Student: The target is a putative hydrogenase from Pyrococcus furiosus: MKEGDSLLNVAGPLGTPVPMEKFGKILAIGAYTGIVEVYPIAKAWQEIGNDVTTLHVTFEPMVILKEELEKAVTRHIVEPVPLNPNQDFLANMKNVSQRLKEKVRELLESEDWDLVFMVGPVGDQKQVFEVVKEYGVPMKVDLHPIMVDGLEHHHHHH

The starting minibinder is: MTSEEILKEILEIVRENLGLSDEQSEEFEEDLDFFKQVLSTRQLEQILEYFKENKGELSSFSEFLQNSNINILDAIILLLARR

A model of the two together, with the target as the first chain:
């Protein structure tokens, strides 16, 4: 039993979705709430000796786990995107998608990476994959529900 | 099972339980092809088992998916995760 009744949460999702191996230098990306799944995985990768950089791209008021990730990995980067009240939700999500692409390209241009990992919407995963392929870096993903409140009431009526 | 076989079963479950347009079906096949490139066979097996266990609920989501501009797989996963 680990550490008595103050049990540590088991790192990673049920049935680890990616190999817990030493890859070298890892860029682990969480879009929106995808950072929640990234956190235990990135922490576990760091603990086994990888050089882990995490990137969280999300709306400004939805930044979470910043201090936890700063303690858990070599480098934690947050790219908060303002919610623009003069745009609908889909347009605001495109602002996040653009910031994500730009930041990923910047990191891939300036540094050498052994693995990119991402949790986030499938559309964003596909766009990031296109960038990552340009640099010949392997990429893995996992699936995680996107932010629920963004889907419930935005069917073109607002 | 191979990744191809797993993806084919996922596609069959979705097609049998959702009324996808031809355009939606093509988009979903492209998403599955993307998953073949970025997910392990074990991850694909977990996704297949999830769809098998929840296929009875998929048909109730057809109207939401028809009125949504959201990626079909993102929408399905979200709706299934939220009950």
């Amino acid at each position: 039993m680990k550490e008595g009744d103050s049990l540590l949460n088991v790192a990673g999702p049920l049935g680890t979705p990616v190999p817990m191996e030493k890859f070298g230098k890892i860029l682990a990306i969480g879009a929106y709430t995808g950072i929640v799944e990234v956190y235990p995985i990135a922490k576990a990768w760091q603990e086994i000796g990888n050089d882990v950089t995490t990137l969280h791209v999300t709306f400004e008021p939805m930044v979470i786990l910043k201090e936890e990730l700063e303690k858990a990995v070599t480098r934690h980067i947050v790219e908060p995107v303002p919610l623009n009240p003069n745009q609908d939700f889909l347009a605001n999500m495109k602002n996040v998608s653009q910031r994500l692409k730009e930041k990923v390209r910047e990191l891939l241009e300036s540094e050498d990476w052994d693995l990119v990992f991402m949790v986030g919407p499938v559309g964003d995963q596909k766009q990031v994959f296109e960038v990552v392929k340009e640099y010949g870096v392997p990429m893995k993903v996992d699936l995680h529900p996107i932010m629920v409140d963004g889907l419930e009431h935005h069917h073109h009526h607002h | 099972m191979t990744s191809e076989e797993i993806l084919k079963e996922i596609l069959e479950i979705v097609r049998e339980n959702l009324g996808l347009s031809d355009e939606q079906s093509e988009e979903f096949e492209e998403d599955l092809d993307f998953f073949k490139q970025v997910l392990s066979t074990r991850q694909l097996e977990q996704i297949l088992e999830y769809f098998k266990e929840n296929k009875g609920e998929l048909s109730s989501f057809s109207e939401f998916l028809q009125n949504s501009n959201i990626n079909i797989l993102d929408a399905i996963i979200l709706l299934l995760a939220r009950r």

Tutor: The structures and binding effects here are all computed predictions, with no experimental measurements behind them.

Student: The first step is I77L, in the binder's fourth helix, where isoleucine only grazes target L143 and P145. What happens?

Tutor: Predicted binding is improved, so this becomes the template, the design that further swaps are made on and compared with. L77 packs against target L14 and P145, and binder N69 picks up target L90. Leucine branches farther from the backbone than isoleucine, which probably helps it reach this nonpolar patch.

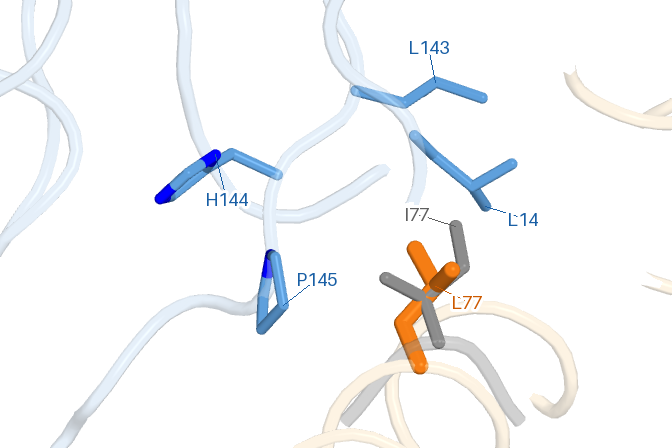
I77L beside target L14, L143, H144 and P145, with the old side chain gray, the new one orange and target residues blue. In every panel, a dashed line is a polar contact in that particular model; the text counts only contacts that most of the models share.

Student: What about D31E with L78D? Binder D31, in helix 2, forms a salt bridge with target K126, while L78, in helix 4, rests on target M147 and L151.

Tutor: The pair comes out far behind in the prediction, and no reliable pose emerges. Putting a charge against nonpolar residues could be costly, as could lengthening the salt bridge's acid, but the effects can't be separated.

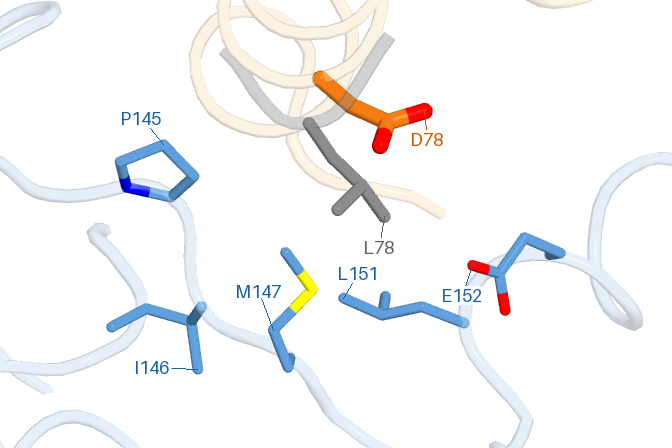
L78D near target M147 and L151, with the variant laid onto the earlier pose.

Student: And N69D with L77I? The binder's loop residue N69 touches target L90, and L77 touches target L14 and P145.

Tutor: The calculation strongly disfavors them. The pose shifts, D69 has no stable contact, and I77 keeps only P145. Binder Y50, N71 and L78 also lose contacts. Undoing the helpful leucine probably contributes, though the new charge may too.

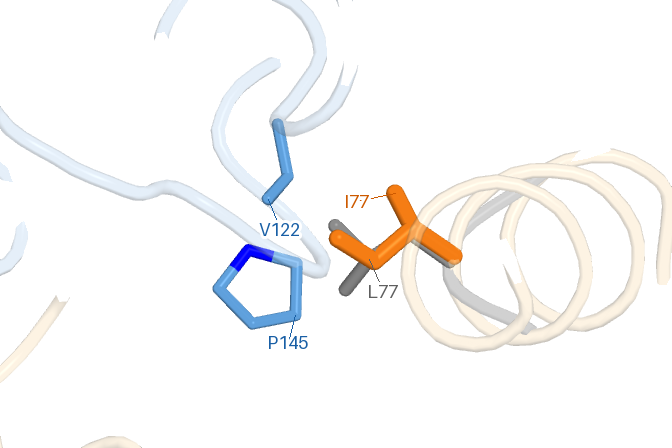
L77I with target V122 and P145, the old binder laid onto the new pose.

Student: Next are Q43S and D74M. Binder Q43, in helix 3, touches target T16 and hydrogen-bonds to the backbone of target V141. D74, in helix 4, sits against target P121 and V122, bonding to the latter's backbone.

Tutor: Predicted binding is sharply reduced, with no trustworthy pose. Serine is probably too short for glutamine's bond, and methionine can't replace aspartate's, so two polar anchors may go at once.

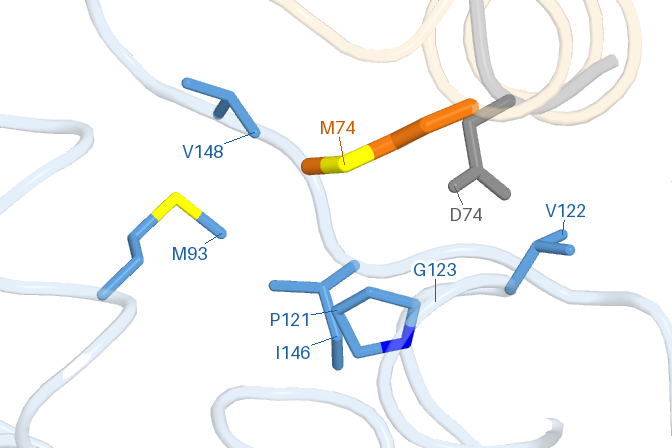
D74M near target P121, V122 and G123.

Student: How do E30D and L78R fare? Binder E30, in helix 2, just brushes target K126, and L78 lies on target M147 and L151.

Tutor: They come out behind in the prediction. D30 still brushes K126, and R78 forms a salt bridge with target E152, while binder Y50 loses target P13. The new ion pair may not repay the lost nonpolar packing, although E30D could share the cost.

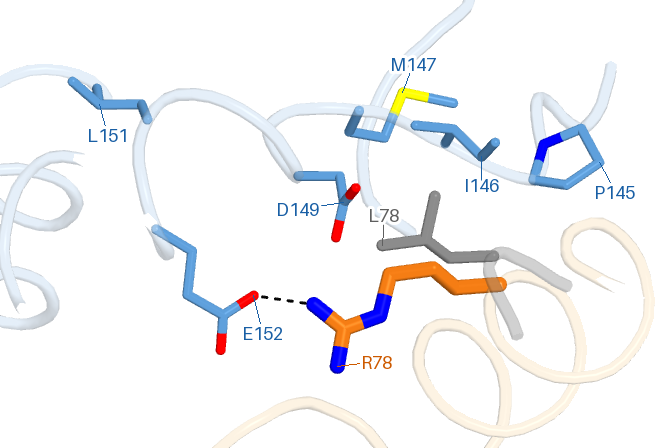
L78R among target M147, D149, L151 and E152.

Student: Suppose we combine E30K and D74E. Binder E30 has that faint touch on target K126, and D74 has its packing and backbone bond at target V122.

Tutor: This is heavily disfavored by the calculation, and the pose moves. K30 has no lasting contact. E74 still meets target P121 and V122 but lacks the hydrogen bond. Binder L77 gains target L143, while L73 and L78 lose contacts. An extra carbon may misplace the acid, and lysine may be repelled by K126.

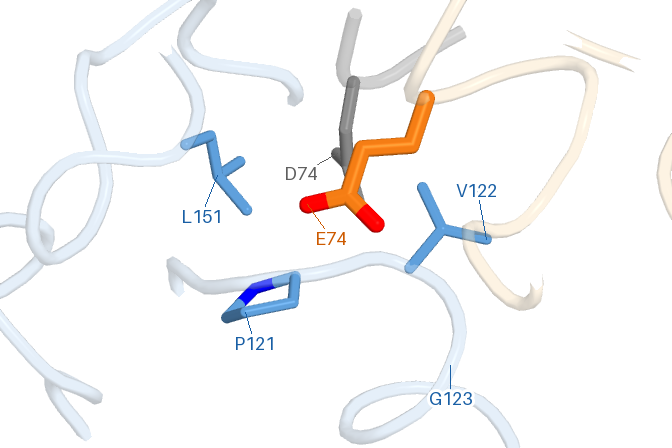
D74E beside target P121, V122 and G123.

Student: What about F61G and L73M? Binder F61, in helix 3, has no regular target contact, and L73, in helix 4, packs against target V122.

Tutor: This pair comes out ahead in the prediction and becomes the template. G61 remains off the interface, and M73 keeps V122. Binder F34 gains target V122, N71 gains G123, and Q43 trades T16 for P17, while Q46 loses T16 and L77 loses L14. Flexible methionine may let the interface resettle, but these contacts neither explain the gain nor say which swap supplies it.

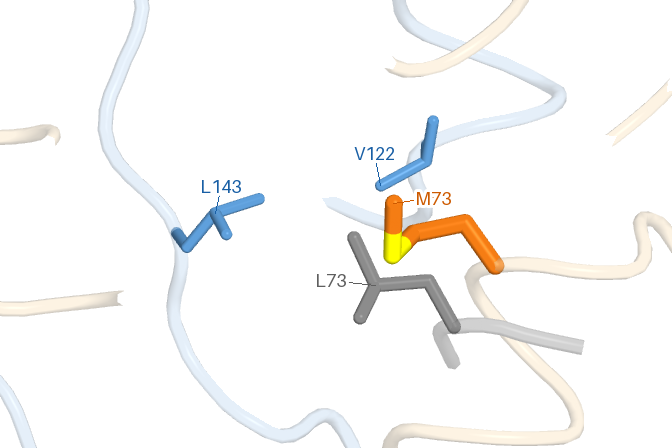
L73M next to target V122 and L143.

Student: And F35I alone? That helix 2 phenylalanine of the binder lies against target V122 and L143.

Tutor: Predicted binding is reduced. I35 barely reaches L143 and misses V122, and binder L78 loses target L151. Being nonpolar seems insufficient here: the ring probably spans a gap that a smaller side chain can't.

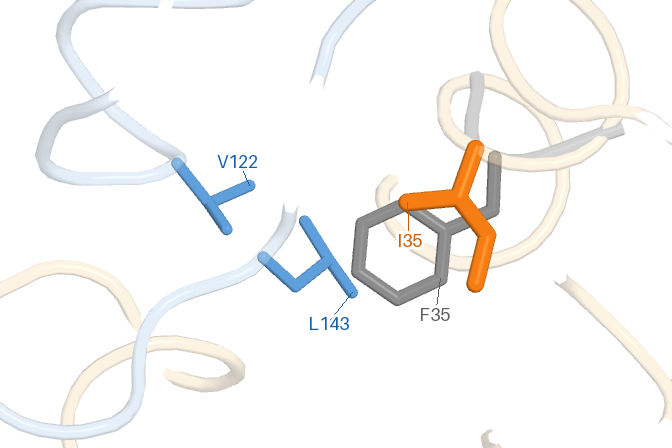
F35I with target V122 and L143.

Student: What does Q43M do? Binder Q43 now touches target P17 and still bonds to the backbone of target V141.

Tutor: It falls far behind in the prediction. M43 packs on target T16 but can't make that bond. The backbone-to-backbone hydrogen bond between binder V38 and target V141 also disappears, as does binder L78's contact with target L151. Methionine is about as long as glutamine, so the amide is probably what matters, perhaps by holding the neighboring backbones together.

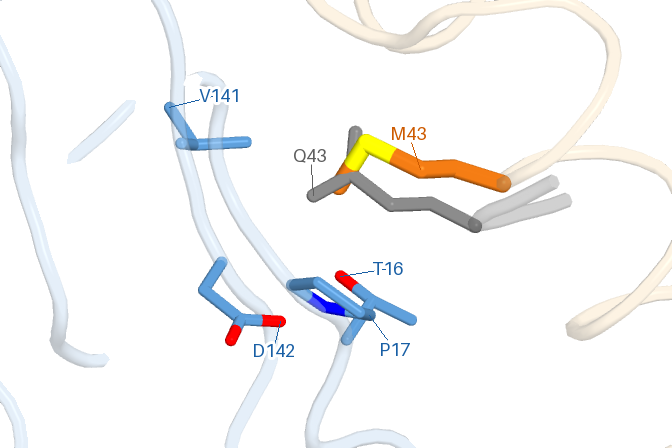
Q43M near target T16, P17, V141 and D142.

Student: Then L39Y with Y50V? Binder L39, in the loop after helix 2, rests on target V141. Y50, in helix 3, has no consistent contact in this template.

Tutor: The calculation disfavors the pair. Y39 hydrogen-bonds to target Q125 and packs on V141 and L143, while V50 skims target L14. However, binder V38 loses its backbone bond, Q43 loses target P17, and N71 loses V122. The bulky ring may gain its own contacts by displacing its neighbors, though Y50V could also matter.

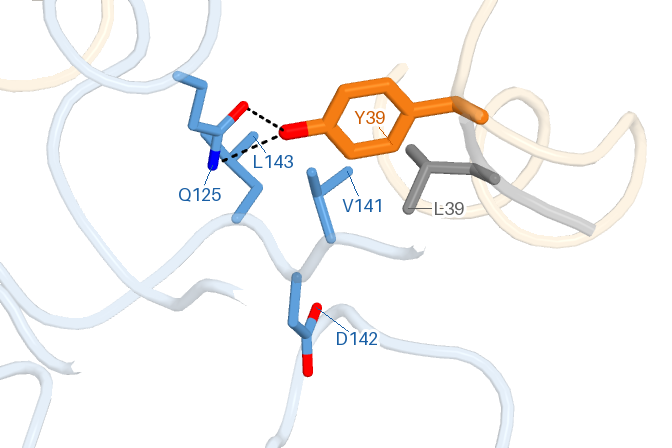
L39Y among target Q125, V141, D142 and L143.

Student: How about F34L and I47V? Binder F34, in helix 2, covers target V122, Q125, K126 and F129, and I47, in helix 3, meets target L143.

Tutor: Predicted binding is greatly reduced, and the binder adopts a different pose. L34 lands on target V36, and V47 has no steady partner. Shrinking two nonpolar side chains together probably leaves the original site poorly filled.

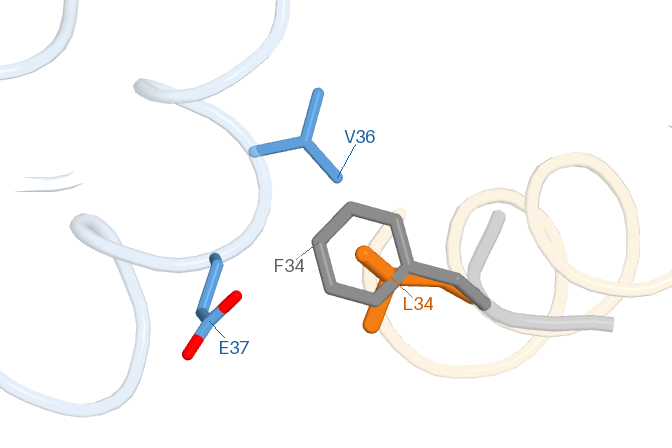
F34L near target V36 and E37, with the old binder laid onto the new pose.

Student: What if D31E is paired with N69H? Binder D31 has its salt bridge to target K126, and N69 touches target L90.

Tutor: The result is far behind in the prediction, without a dependable pose. Both designs containing D31E fare this way, suggesting that the acid's length matters, but each also carries another swap.

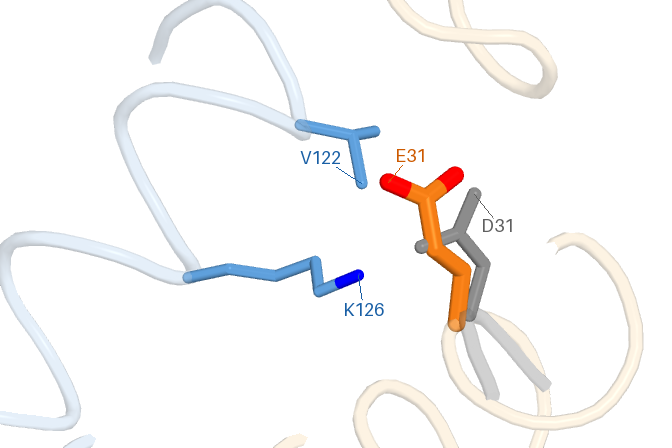
D31E by target V122 and K126, with the variant laid onto the earlier pose.

Student: And E30Y with D74L? Binder E30 hardly touches target K126. D74 packs on target P121 and V122, and now bonds to the backbones of both V122 and G123.

Tutor: They are strongly disfavored by the calculation, and the pose is too uncertain to read. Leucine resembles aspartate in shape but can't accept hydrogen bonds from backbone NH groups. Together with the methionine and glutamate results, that points toward a short polar group at 74, although no swap there stands alone.

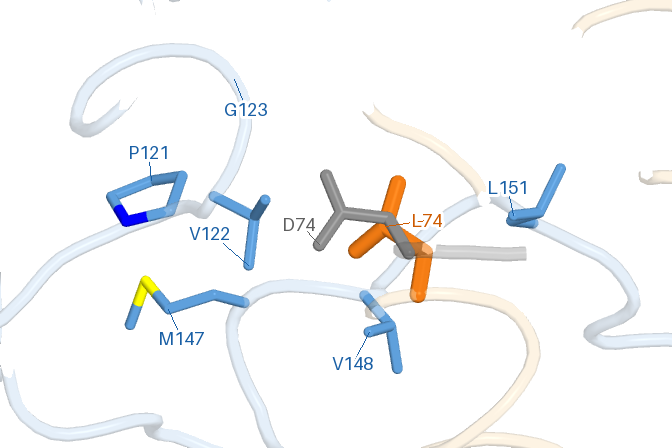
D74L near target P121, V122 and G123.

Student: What about I47L by itself, where the binder's isoleucine contacts target L143?

Tutor: Predicted binding is essentially unchanged, so the template stays. L47 keeps L143 and adds target L14, while binder Q43 loses target P17. Either shape seems adequate at this size.

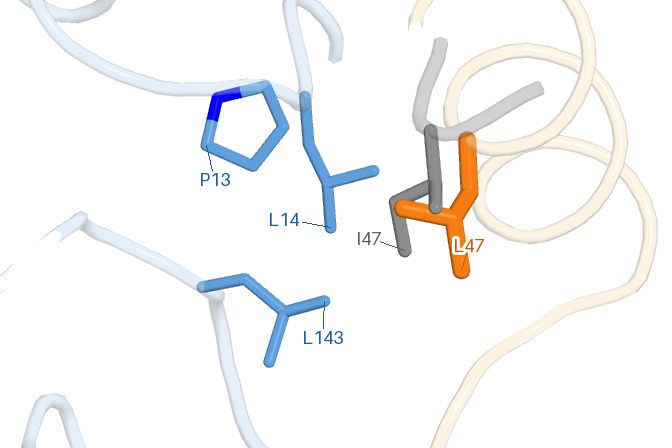
I47L beside target P13, L14 and L143.

Student: How do F35N and L39A do? Binder F35 packs against target V122 and L143, and L39 against target V141.

Tutor: They come out a long way behind in the prediction. N35 only grazes L143, A39 has no stable contact, and binder V38 loses its backbone bond to V141. Both swaps remove nonpolar bulk, which probably supports that bond as well as covering the target.

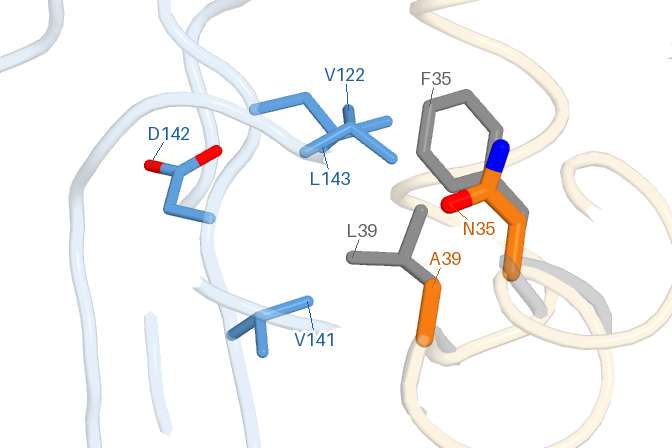
F35N and L39A with target V122, V141, D142 and L143.

Student: And F64Q with I70L? Binder F64, in helix 3, rests on target H155, and the loop residue I70 lightly touches target L90.

Tutor: The calculation favors this pair, making it the template. Q64 has no regular contact, and L70 just brushes target F89. Elsewhere, binder M73 gains target L143, L77 gains H144, and L78 gains P145, while F34 loses V122, and N71 and D74 lose G123. The benefit may be indirect, through helix 4 seating better, and neither swap can be credited alone. H155 belongs to what looks like a purification tag, so that contact may have meant little.

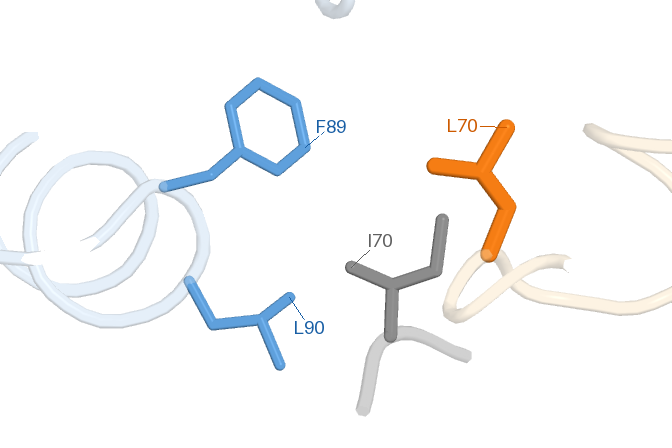
I70L near target F89 and L90.

Student: Which design is best overall?

Tutor: That one, carrying F61G, F64Q, I70L, L73M and I77L. It comes out far ahead of the start in the prediction, with a confidently modelled interface: MTSEEILKEILEIVRENLGLSDEQSEEFEEDLDFFKQVLSTRQLEQILEYFKENKGELSSGSEQLQNSNLNIMDAILLLLARR

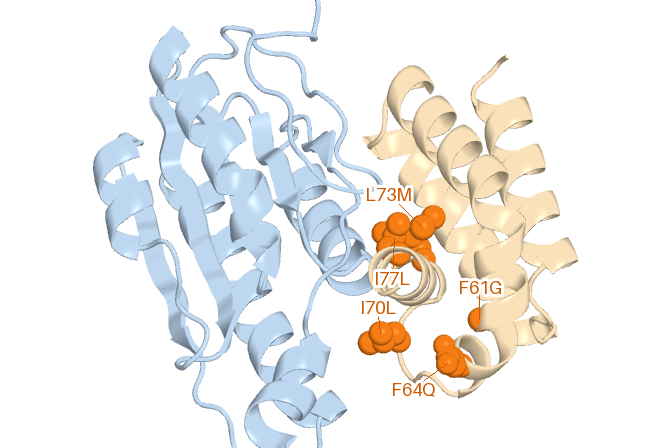
The final complex, with the target pale blue, the binder pale orange and side chains that differ from the start as orange spheres.

Student: So what does this target want from a binder?

Tutor: The predictions favor nonpolar cover over target V122, F129, V141, L143 and P145. On the binder, that means phenylalanine at 35 and probably 34, leucine at 77, and either isoleucine or leucine at 47. Leucines at 39 and 78 and methionine at 73 also suit, though that evidence comes from paired swaps.

They also favor precisely placed polar groups: binder Q43 and the V38 backbone bonding to target V141, and, less certainly, D74 bonding to the backbone of target V122 and D31 pairing with target K126.

The calculations argue against shrinking the aromatic residues of helix 2, putting a charge at 78, lengthening those two aspartates, or trading a hydrogen bond to the target's backbone for nonpolar bulk. A new salt bridge or hydrogen bond need not improve predicted binding when existing contacts are lost with it.